# Fitting a minibinder to a bacterial amidohydrolase-related protein

How do you cover a surface that is part oily and part polar? This site on a bacterial amidohydrolase-related domain-containing protein mixes hydrophobic side chains with charges and exposed backbone. A binder has to bury the oily parts while replacing the hydrogen bonds that the polar parts make with water.

The target sequence: MHAARNRVIARHRQTTFIGAHLANDGEDLAEAGHWLDEHPNLVLEIASRINELGRQPYTARDFFLKYADRILFGTDGPRSPDRLVLYWRFLETRDEYFPYAETPFPPQGFWRIYGLRLPDDVLKKVYSENAARVIPGVKERLAGTMRDER

The starting design, a 93-residue minibinder: GEEFPFFWPFGGDEDFIAIPSEDDPELYDEYKDYMDKIFPDFEKELKKATGPDEAFDAFEDLLEDEGFGDSSAFVAVDIFINAIAYYLRNFFS

Here is the predicted structure of the unmutated complex.
């Protein structure tokens, strides 16, 4: 399976590929980094993976710092304000031992996670600037939205 | 051009989404047409929102009411919505 996907990504260098859910490598960030190093046209998106990333905050923080230009922010649909606030808490604070899910029945288990406290320049890349770079139309639409501060 | 053959037949536990490029103009034009169709109404609804519940209704309406023919449109729209939410954090924090 991985060999076939790697061949397709390598054959289409002018196409950007998004590996949703960290390409399912949330528990193996060395492997995720290997794919990013091997494929300049690959970016990764973090939806549904803060549960795994938050169990390894030192490794996850180093990963975000190293690949700051290659990580996109997604949540499998924002669904509720509580989900967004939870993802922001994870990326922006040093909070310890907090729930990774906004629901009372966490789907992967009952463990807690730790915040990464990413630097502001990395946060801007992950939250918006990388998407503006790789997804057509996003830069222009964000520029219009940002001029109307609320 | 409705298919993304090199990302979905290869999926096991992983989702790889191809972002259209100008080198594939049929798929690229379909993607741009989705974005150009959905954004003006979505932006108008966001400007009317007075709090997080109304903003989330606009997000969910966009994801549910648009005819997305593939998973790459959903993932791209999700990333786009979350980028906007970051700039409008007053409704979510």
């Amino acid at each position: 399976m991985h060999a076939a996907r790697n061949r397709v990504i390598a054959r289409h260098r002018q196409t950007t590929f998004i590996g949703a859910h960290l390409a399912n490598d949330g528990e193996d960030l060395a492997e995720a980094g290997h794919w990013l190093d091997e494929h300049p046209n690959l970016v990764l998106e973090i939806a549904s993976r803060i549960n795994e990333l938050g169990r390894q905050p030192y490794t996850a923080r180093d990963f975000f710092l190293k690949y700051a230009d290659r990580i996109l922010f997604g949540t499998d649909g924002p669904r509720s304000p509580d989900r967004l606030v939870l993802y922001w808490r994870f990326l922006e604070t040093r909070d310890e031992y907090f729930p990774y899910a906004e629901t009372p029945f966490p789907p992967q288990g009952f463990w807690r996670i730790y915040g990464l406290r990413l630097p502001d320049d990395v946060l801007k890349k992950v939250y918006s600037e990388n998407a503006a770079r790789v997804i057509p139309g996003v830069k222009e639409r964000l520029a219009g939205t940002m001029r109307d501060e609320r | 051009g409705e298919e993304f053959p090199f990302f979905w037949p290869f999926g096991g536990d992983e989702d790889f989404i191809a972002i259209p490029s100008e080198d594939d103009p049929e798929l690229y034009d379909e993607y741009k047409d989705y974005m150009d169709k959905i954004f003006p109404d979505f932006e108008k609804e966001l400007k009317k929102a007075t709090g997080p519940d109304e903003a989330f209704d606009a997000f969910e309406d966009l994801l549910e009411d648009e005819g997305f023919g593939d998973s790459s449109a959903f993932v791209a729209v999700d990333i786009f919505i979350n980028a906007i939410a970051y700039y409008l954090r007053n409704f979510f924090s």

All structures and binding effects here are computed predictions, not laboratory measurements. Each design modifies the best design so far, and its mutations carry forward only if the prediction improves. Residues belong to the binder unless identified as the target's.

## Tyr31Arg and Phe80Val

Tyr31, in helix 1, rests against target Ile135 and Pro136 and hydrogen-bonds to that proline's backbone. Phe80, in helix 3, meets target Val138 and Arg141. Does the double mutant outperform the start?

No, they are predicted to perform alike. Arg31 only grazes target Pro136, and Val80 keeps just target Val138. New contacts from Ile19 and Ser21 may compensate.

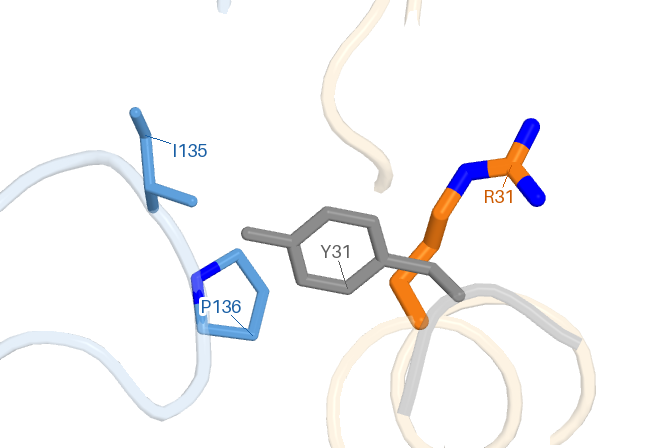
Tyr31Arg, with the old side chain gray, the new one orange, and target Ile135 and Pro136 blue. These views use one predicted model apiece and draw its polar contacts as dashes; a bond that most other predictions lack is treated as absent in the text.

## Arg89Lys

Arg89, in helix 3, lies against target Trp88 and forms a salt bridge with target Glu92. Would lysine strengthen, weaken or preserve binding?

Weaken it, the prediction says. Both interactions survive, so they don't explain the drop, though Phe56 loses touch with target Arg79.

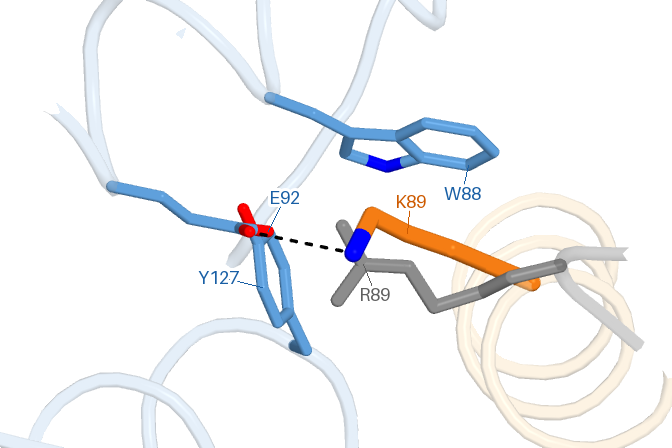
Arg89Lys beside target Trp88, Glu92 and Tyr127.

## Asp78His

Asp78, in helix 3, hydrogen-bonds to the backbone of target Thr75, Asp76 and Gly77, but sits near the like charge of target Glu45. Is histidine worse here?

Yes, predicted binding is worse. Of those bonds, only the one to target Thr75 remains. A compact carboxylate probably fits this loop well enough to outweigh the repulsion.

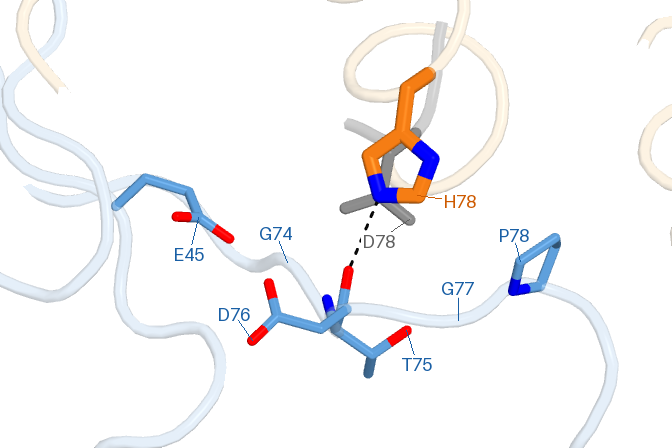
Asp78His with target Glu45 and the loop from Gly74 to Pro78.

## Ile19Asn and Phe74Asp

Loop residue Ile19 pairs its backbone with target Thr16 and touches target Ile18 and Pro136. Phe74, in helix 3, leans on target Asp76. What do these two mutations do to binding?

They reduce predicted binding, and the binder can no longer be placed with confidence. Lost hydrophobic packing or repulsion from target Asp76 could be responsible, but the two cannot be separated.

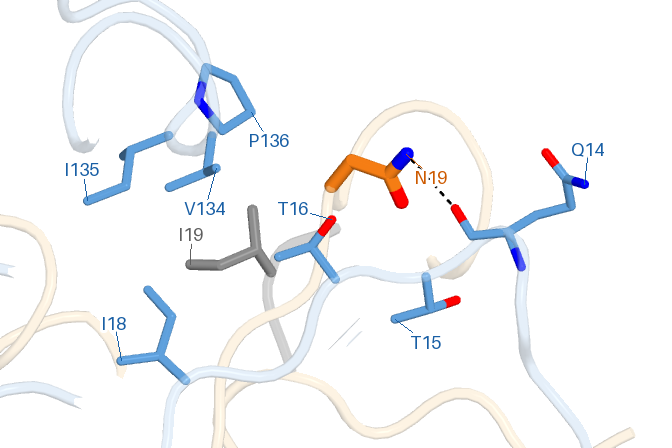
Ile19Asn with target Thr16, Ile18 and Pro136.

## Tyr31Thr

This mutation removes the ring that meets target Ile135 and Pro136. Does it make a worse binder?

No, modelled binding is about the same. Thr31 still touches target Pro136 without the hydrogen bond, suggesting that tyrosine is dispensable here.

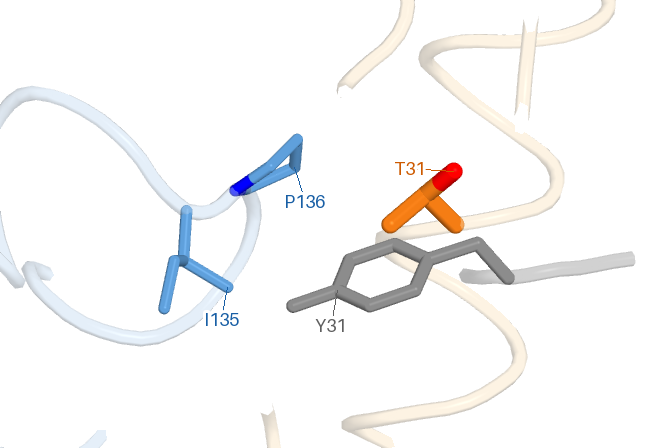
Tyr31Thr beside target Ile135 and Pro136.

## Ile19Leu

Leucine moves the branch point of the side chain nestled against target Thr16, Ile18 and Pro136. Does it outperform the best design so far?

Yes, it is predicted to bind better, and Leu19 carries forward. It keeps the backbone bond and trades target Pro136 for target Val134 and Ile135. Its shape may suit this hydrophobic patch better.

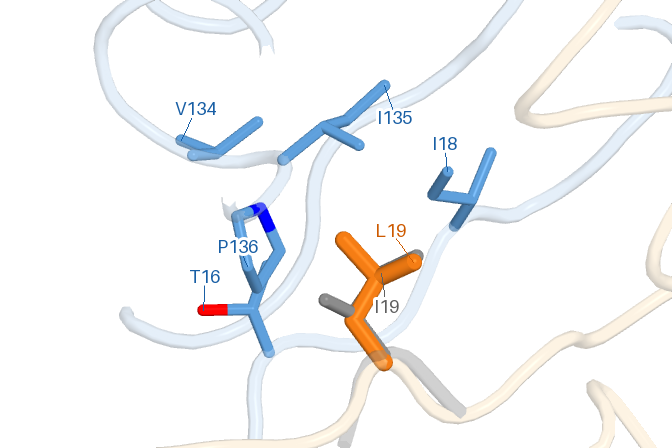
Ile19Leu among target Thr16, Ile18, Val134, Ile135 and Pro136.

## Phe91Glu

Phe91, in helix 3, has no consistent partner on the target. Should glutamate strengthen, weaken or preserve binding?

The computed result is weaker binding. Glu91 gains a salt bridge with target Arg150, but Phe56, Ala83 and Phe92 lose contacts, a cost the bridge apparently cannot repay.

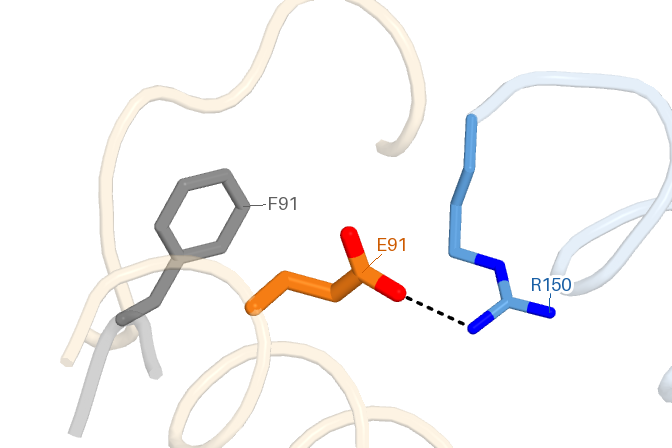
Phe91Glu near target Arg150, with the old binder overlaid on the new pose.

## Asp15Lys

Asp15, in the binder's strand, pairs its backbone with target Ala20, forms a salt bridge with target Arg5 and hydrogen-bonds to target Asn24. Is the opposite charge worse?

No, the predictions are comparable. Lys15 loses the bridge but touches target Asn24 and keeps the backbone pairing, which probably matters more.

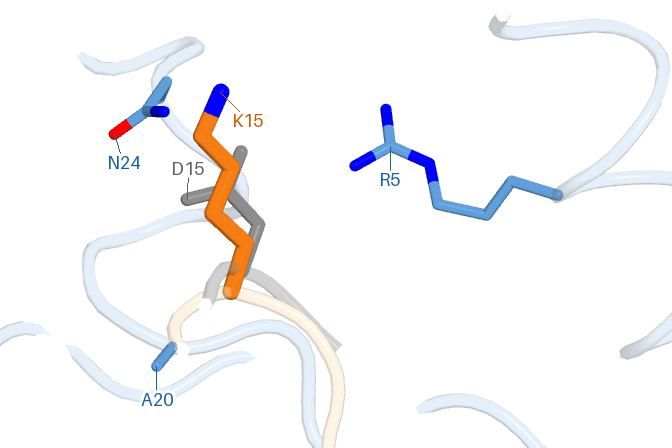
Asp15Lys with target Arg5, Ala20 and Asn24.

## Glu43Ser

Glu43, in helix 1, forms a salt bridge with target Arg141. What is the consequence of shortening it to serine?

Predicted binding is greatly reduced. Ser43 makes no lasting contact, and Phe59 and Ile81 leave target Pro78. The longer, charged side chain may help seat the helices.

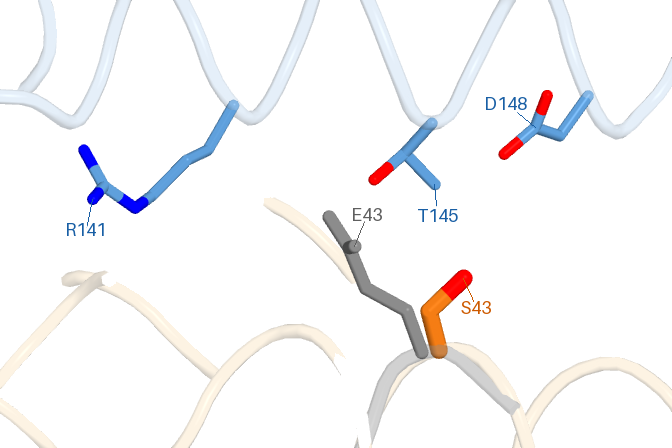
Glu43Ser with target Arg141, Thr145 and Asp148.

## Leu46Lys

Leu46, in helix 1, only brushes target Thr145. Is the binder worse with lysine here?

Yes, it is predicted to bind far worse. Lys46 settles against target Thr145, but Phe56 and Phe59 lose target Pro78. Perhaps leucine supports the binder's own fold in a way a charge cannot.

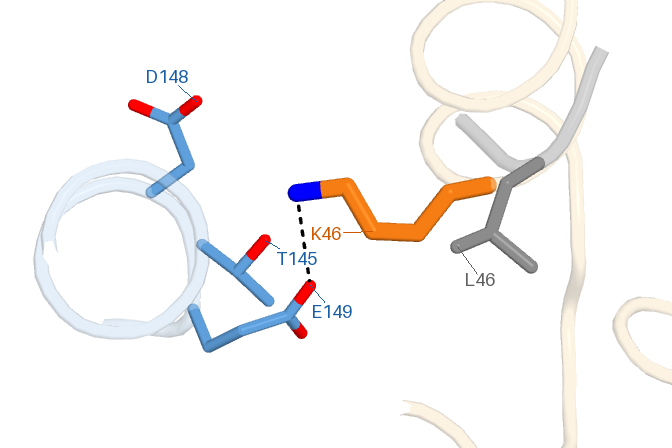
Leu46Lys near target Thr145, Asp148 and Glu149.

## Met35Gln

Met35, also in helix 1, makes glancing contact with target Arg141. Does glutamine outperform it?

No, it underperforms badly in the prediction. Gln35 adds hydrogen bonds with target Pro136 and Arg141, while Tyr31 loses its bond to that proline and Phe56 and Ile81 lose contacts. Methionine's hydrophobic bulk may be worth more than the new bonds.

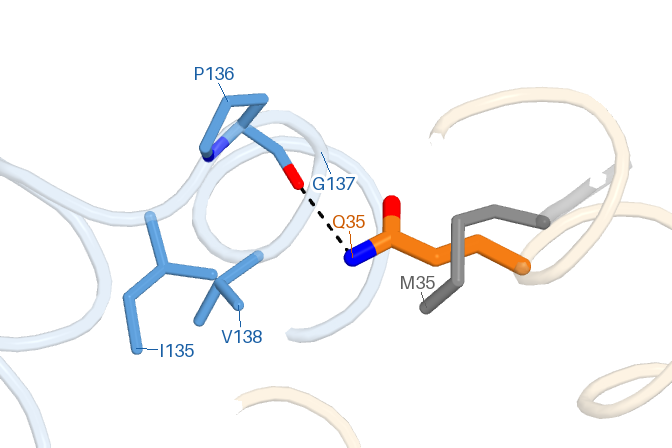
Met35Gln alongside target Ile135, Pro136, Gly137 and Val138.

## Phe39Glu and Ile79His

Phe39, in helix 1, lies against target Arg141, and Ile79, in helix 3, meets target Glu45, Leu72 and Ile135. Would these polar replacements strengthen, weaken or preserve binding?

They are expected to weaken it. Glu39 forms a salt bridge with target Arg141 and His79 adds target Ile18, but the binder shifts and Phe56 loses target Pro78, Ser80 and Pro81. Either mutation could be unseating it.

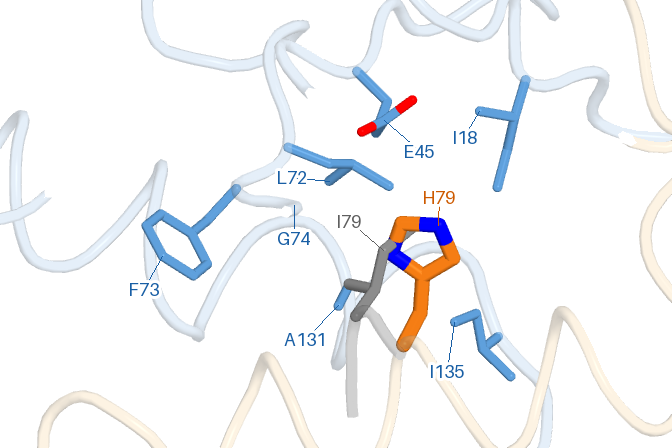
Ile79His among target Ile18, Glu45, Leu72 and Ile135.

## Lys32Gln and Phe56Val

Lys32, in helix 1, has no stable target contact, while Phe56, in helix 2, covers the target loop from Pro78 to Pro81. Is the double mutant worse than the best design so far?

No, predicted binding is far better, and both mutations carry forward. Gln32 hydrogen-bonds to target Arg141, and Val56 keeps target Pro78, Ser80 and Pro81. Removing a positive charge near arginine may help, as may a smaller side chain against the loop, but neither is tested alone.

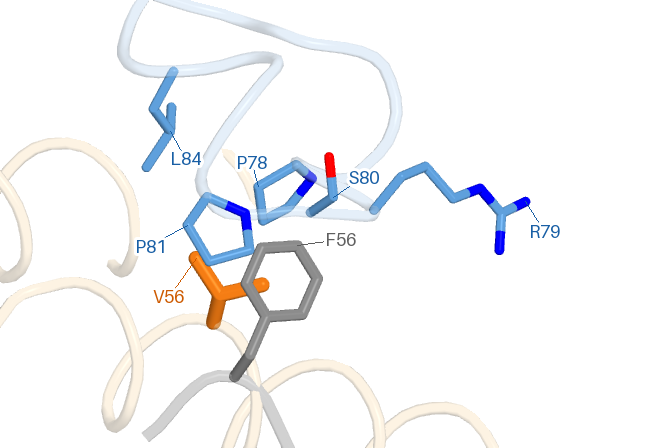
Phe56Val with target Pro78 through Pro81, and Leu84.

## Pro9Lys and Glu64Ser

Neither Pro9, in a loop, nor Glu64, in helix 2, reliably touches the target. What follows from changing both?

Modelled binding falls sharply. The new residues make no steady contact either, while Lys47 and Ala49 lose backbone hydrogen bonds with target Arg147. The effect is presumably indirect.

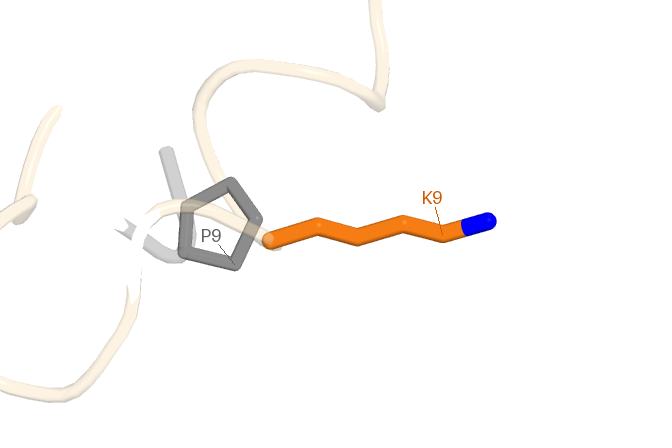
Pro9Lys, with no target residue close enough to draw.

## Phe91Glu in the current background

In the best design so far, Phe91 rests on target Arg147. Does glutamate make this a worse binder?

Yes, far worse, by prediction. Glu91 merely skims target Arg150, and Ala49 loses its bond with target Arg147. Glutamate fares poorly in both backgrounds, so the ring may do more than provide direct contact.

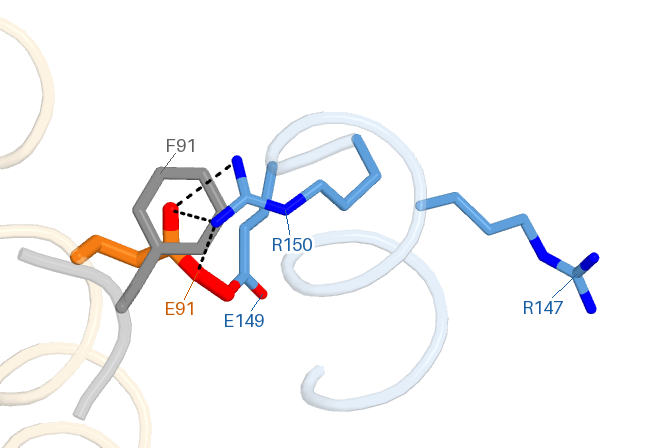
Phe91Glu with target Arg147, Glu149 and Arg150.

## Glu64Ser

Glu64, which lacks a target partner, now changes alone. Does this design outperform the best so far?

No, it is predicted to underperform by a wide margin, even with Pro9 intact. Ser64 stays off the target, while Leu19, Glu43 and Lys47 lose contacts. Nothing local explains this, though serine's weaker preference for helices might.

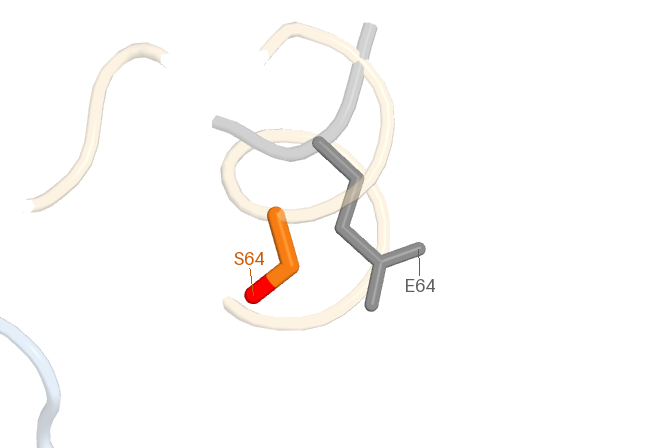
Glu64Ser, with no target residue within drawing range.

## Asp23Glu

Loop residue Asp23 touches target Gln14 and hydrogen-bonds to target Thr15. Will a longer acid strengthen, weaken or preserve binding?

Weaken it, by the computed estimate. Glu23 adds hydrogen bonds to target His12 and nearby backbone, yet Leu19 loses target Pro136, and Lys47 and Ala49 lose their bonds with target Arg147. The extra reach may nudge the binder out of place.

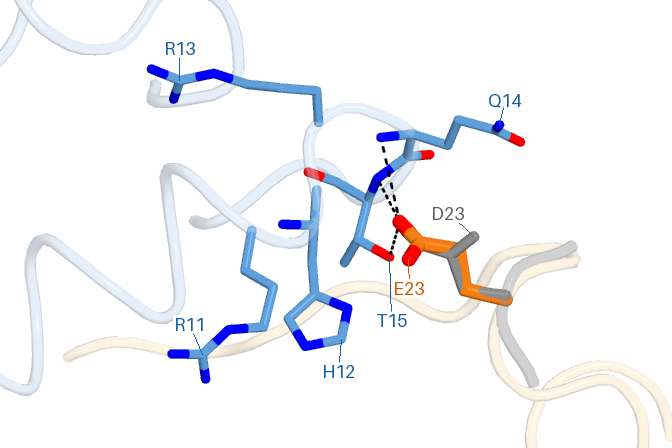
Asp23Glu beside target His12, Gln14 and Thr15.

## Asp23Thr

Threonine puts a neutral, branched side chain where Asp23 meets target Gln14 and Thr15. Is it worse?

Yes, predicted binding is far worse. Thr23 holds neither partner, and Glu43 and Leu46 no longer pack against target Thr145. Both the length and the charge of aspartate seem to matter.

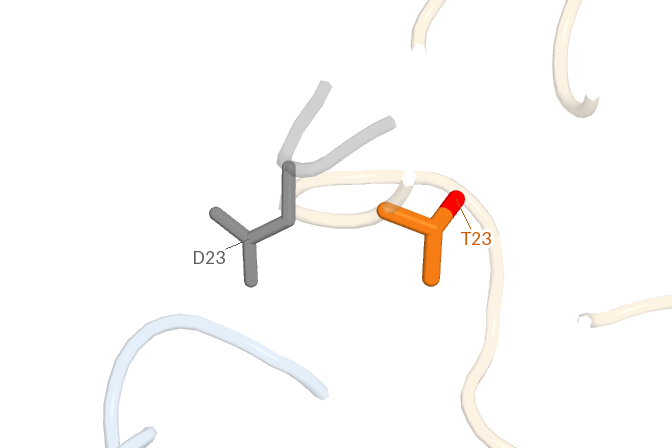
Asp23Thr, with the old binder overlaid on the new pose and no target residue near enough to draw.

## What this target wants from a binder

The best design overall carries Ile19Leu, Lys32Gln and Phe56Val. It is predicted to bind far better than the start, with a confidently modelled interface.

Its sequence: GEEFPFFWPFGGDEDFIALPSEDDPELYDEYQDYMDKIFPDFEKELKKATGPDEAVDAFEDLLEDEGFGDSSAFVAVDIFINAIAYYLRNFFS

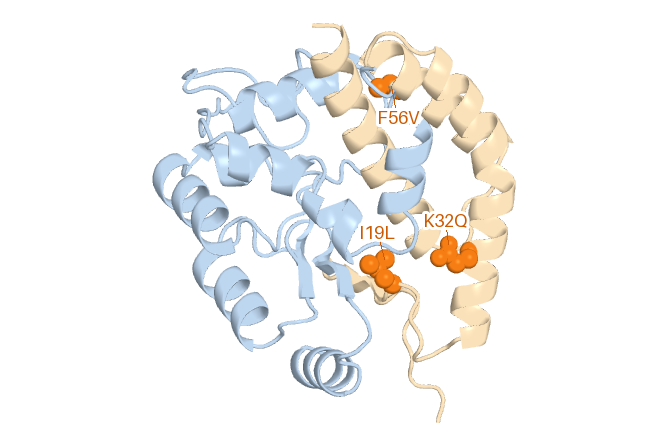
The final complex, with the target pale blue, the binder pale orange and the side chains that differ from the start as orange spheres.

The predictions favor backbone pairing from binder positions 15, 17 and 19 to target Ala20, Ile18 and Thr16. Position 15 accepts either charge, while position 19 prefers leucine against the hydrophobic patch around target Ile18 and Ile135. Position 31 tolerates losing its ring.

At the target's polar groups, they favor aspartate at 23 and 78, glutamate at 43 and arginine at 89. Gln32 beside target Arg141 and compact Val56 against the target's Pro78 loop are favored as a pair. Phe39, Phe74 and Ile79 supply hydrophobic packing, although each is tested only alongside another mutation.

The predictions argue against trading Met35, Leu46 or Phe91 for the polar residues tried, and against serine at 64, however little those positions touch the target. Above all, they favor keeping the whole interface seated, since a new hydrogen bond or salt bridge often comes with packing lost elsewhere.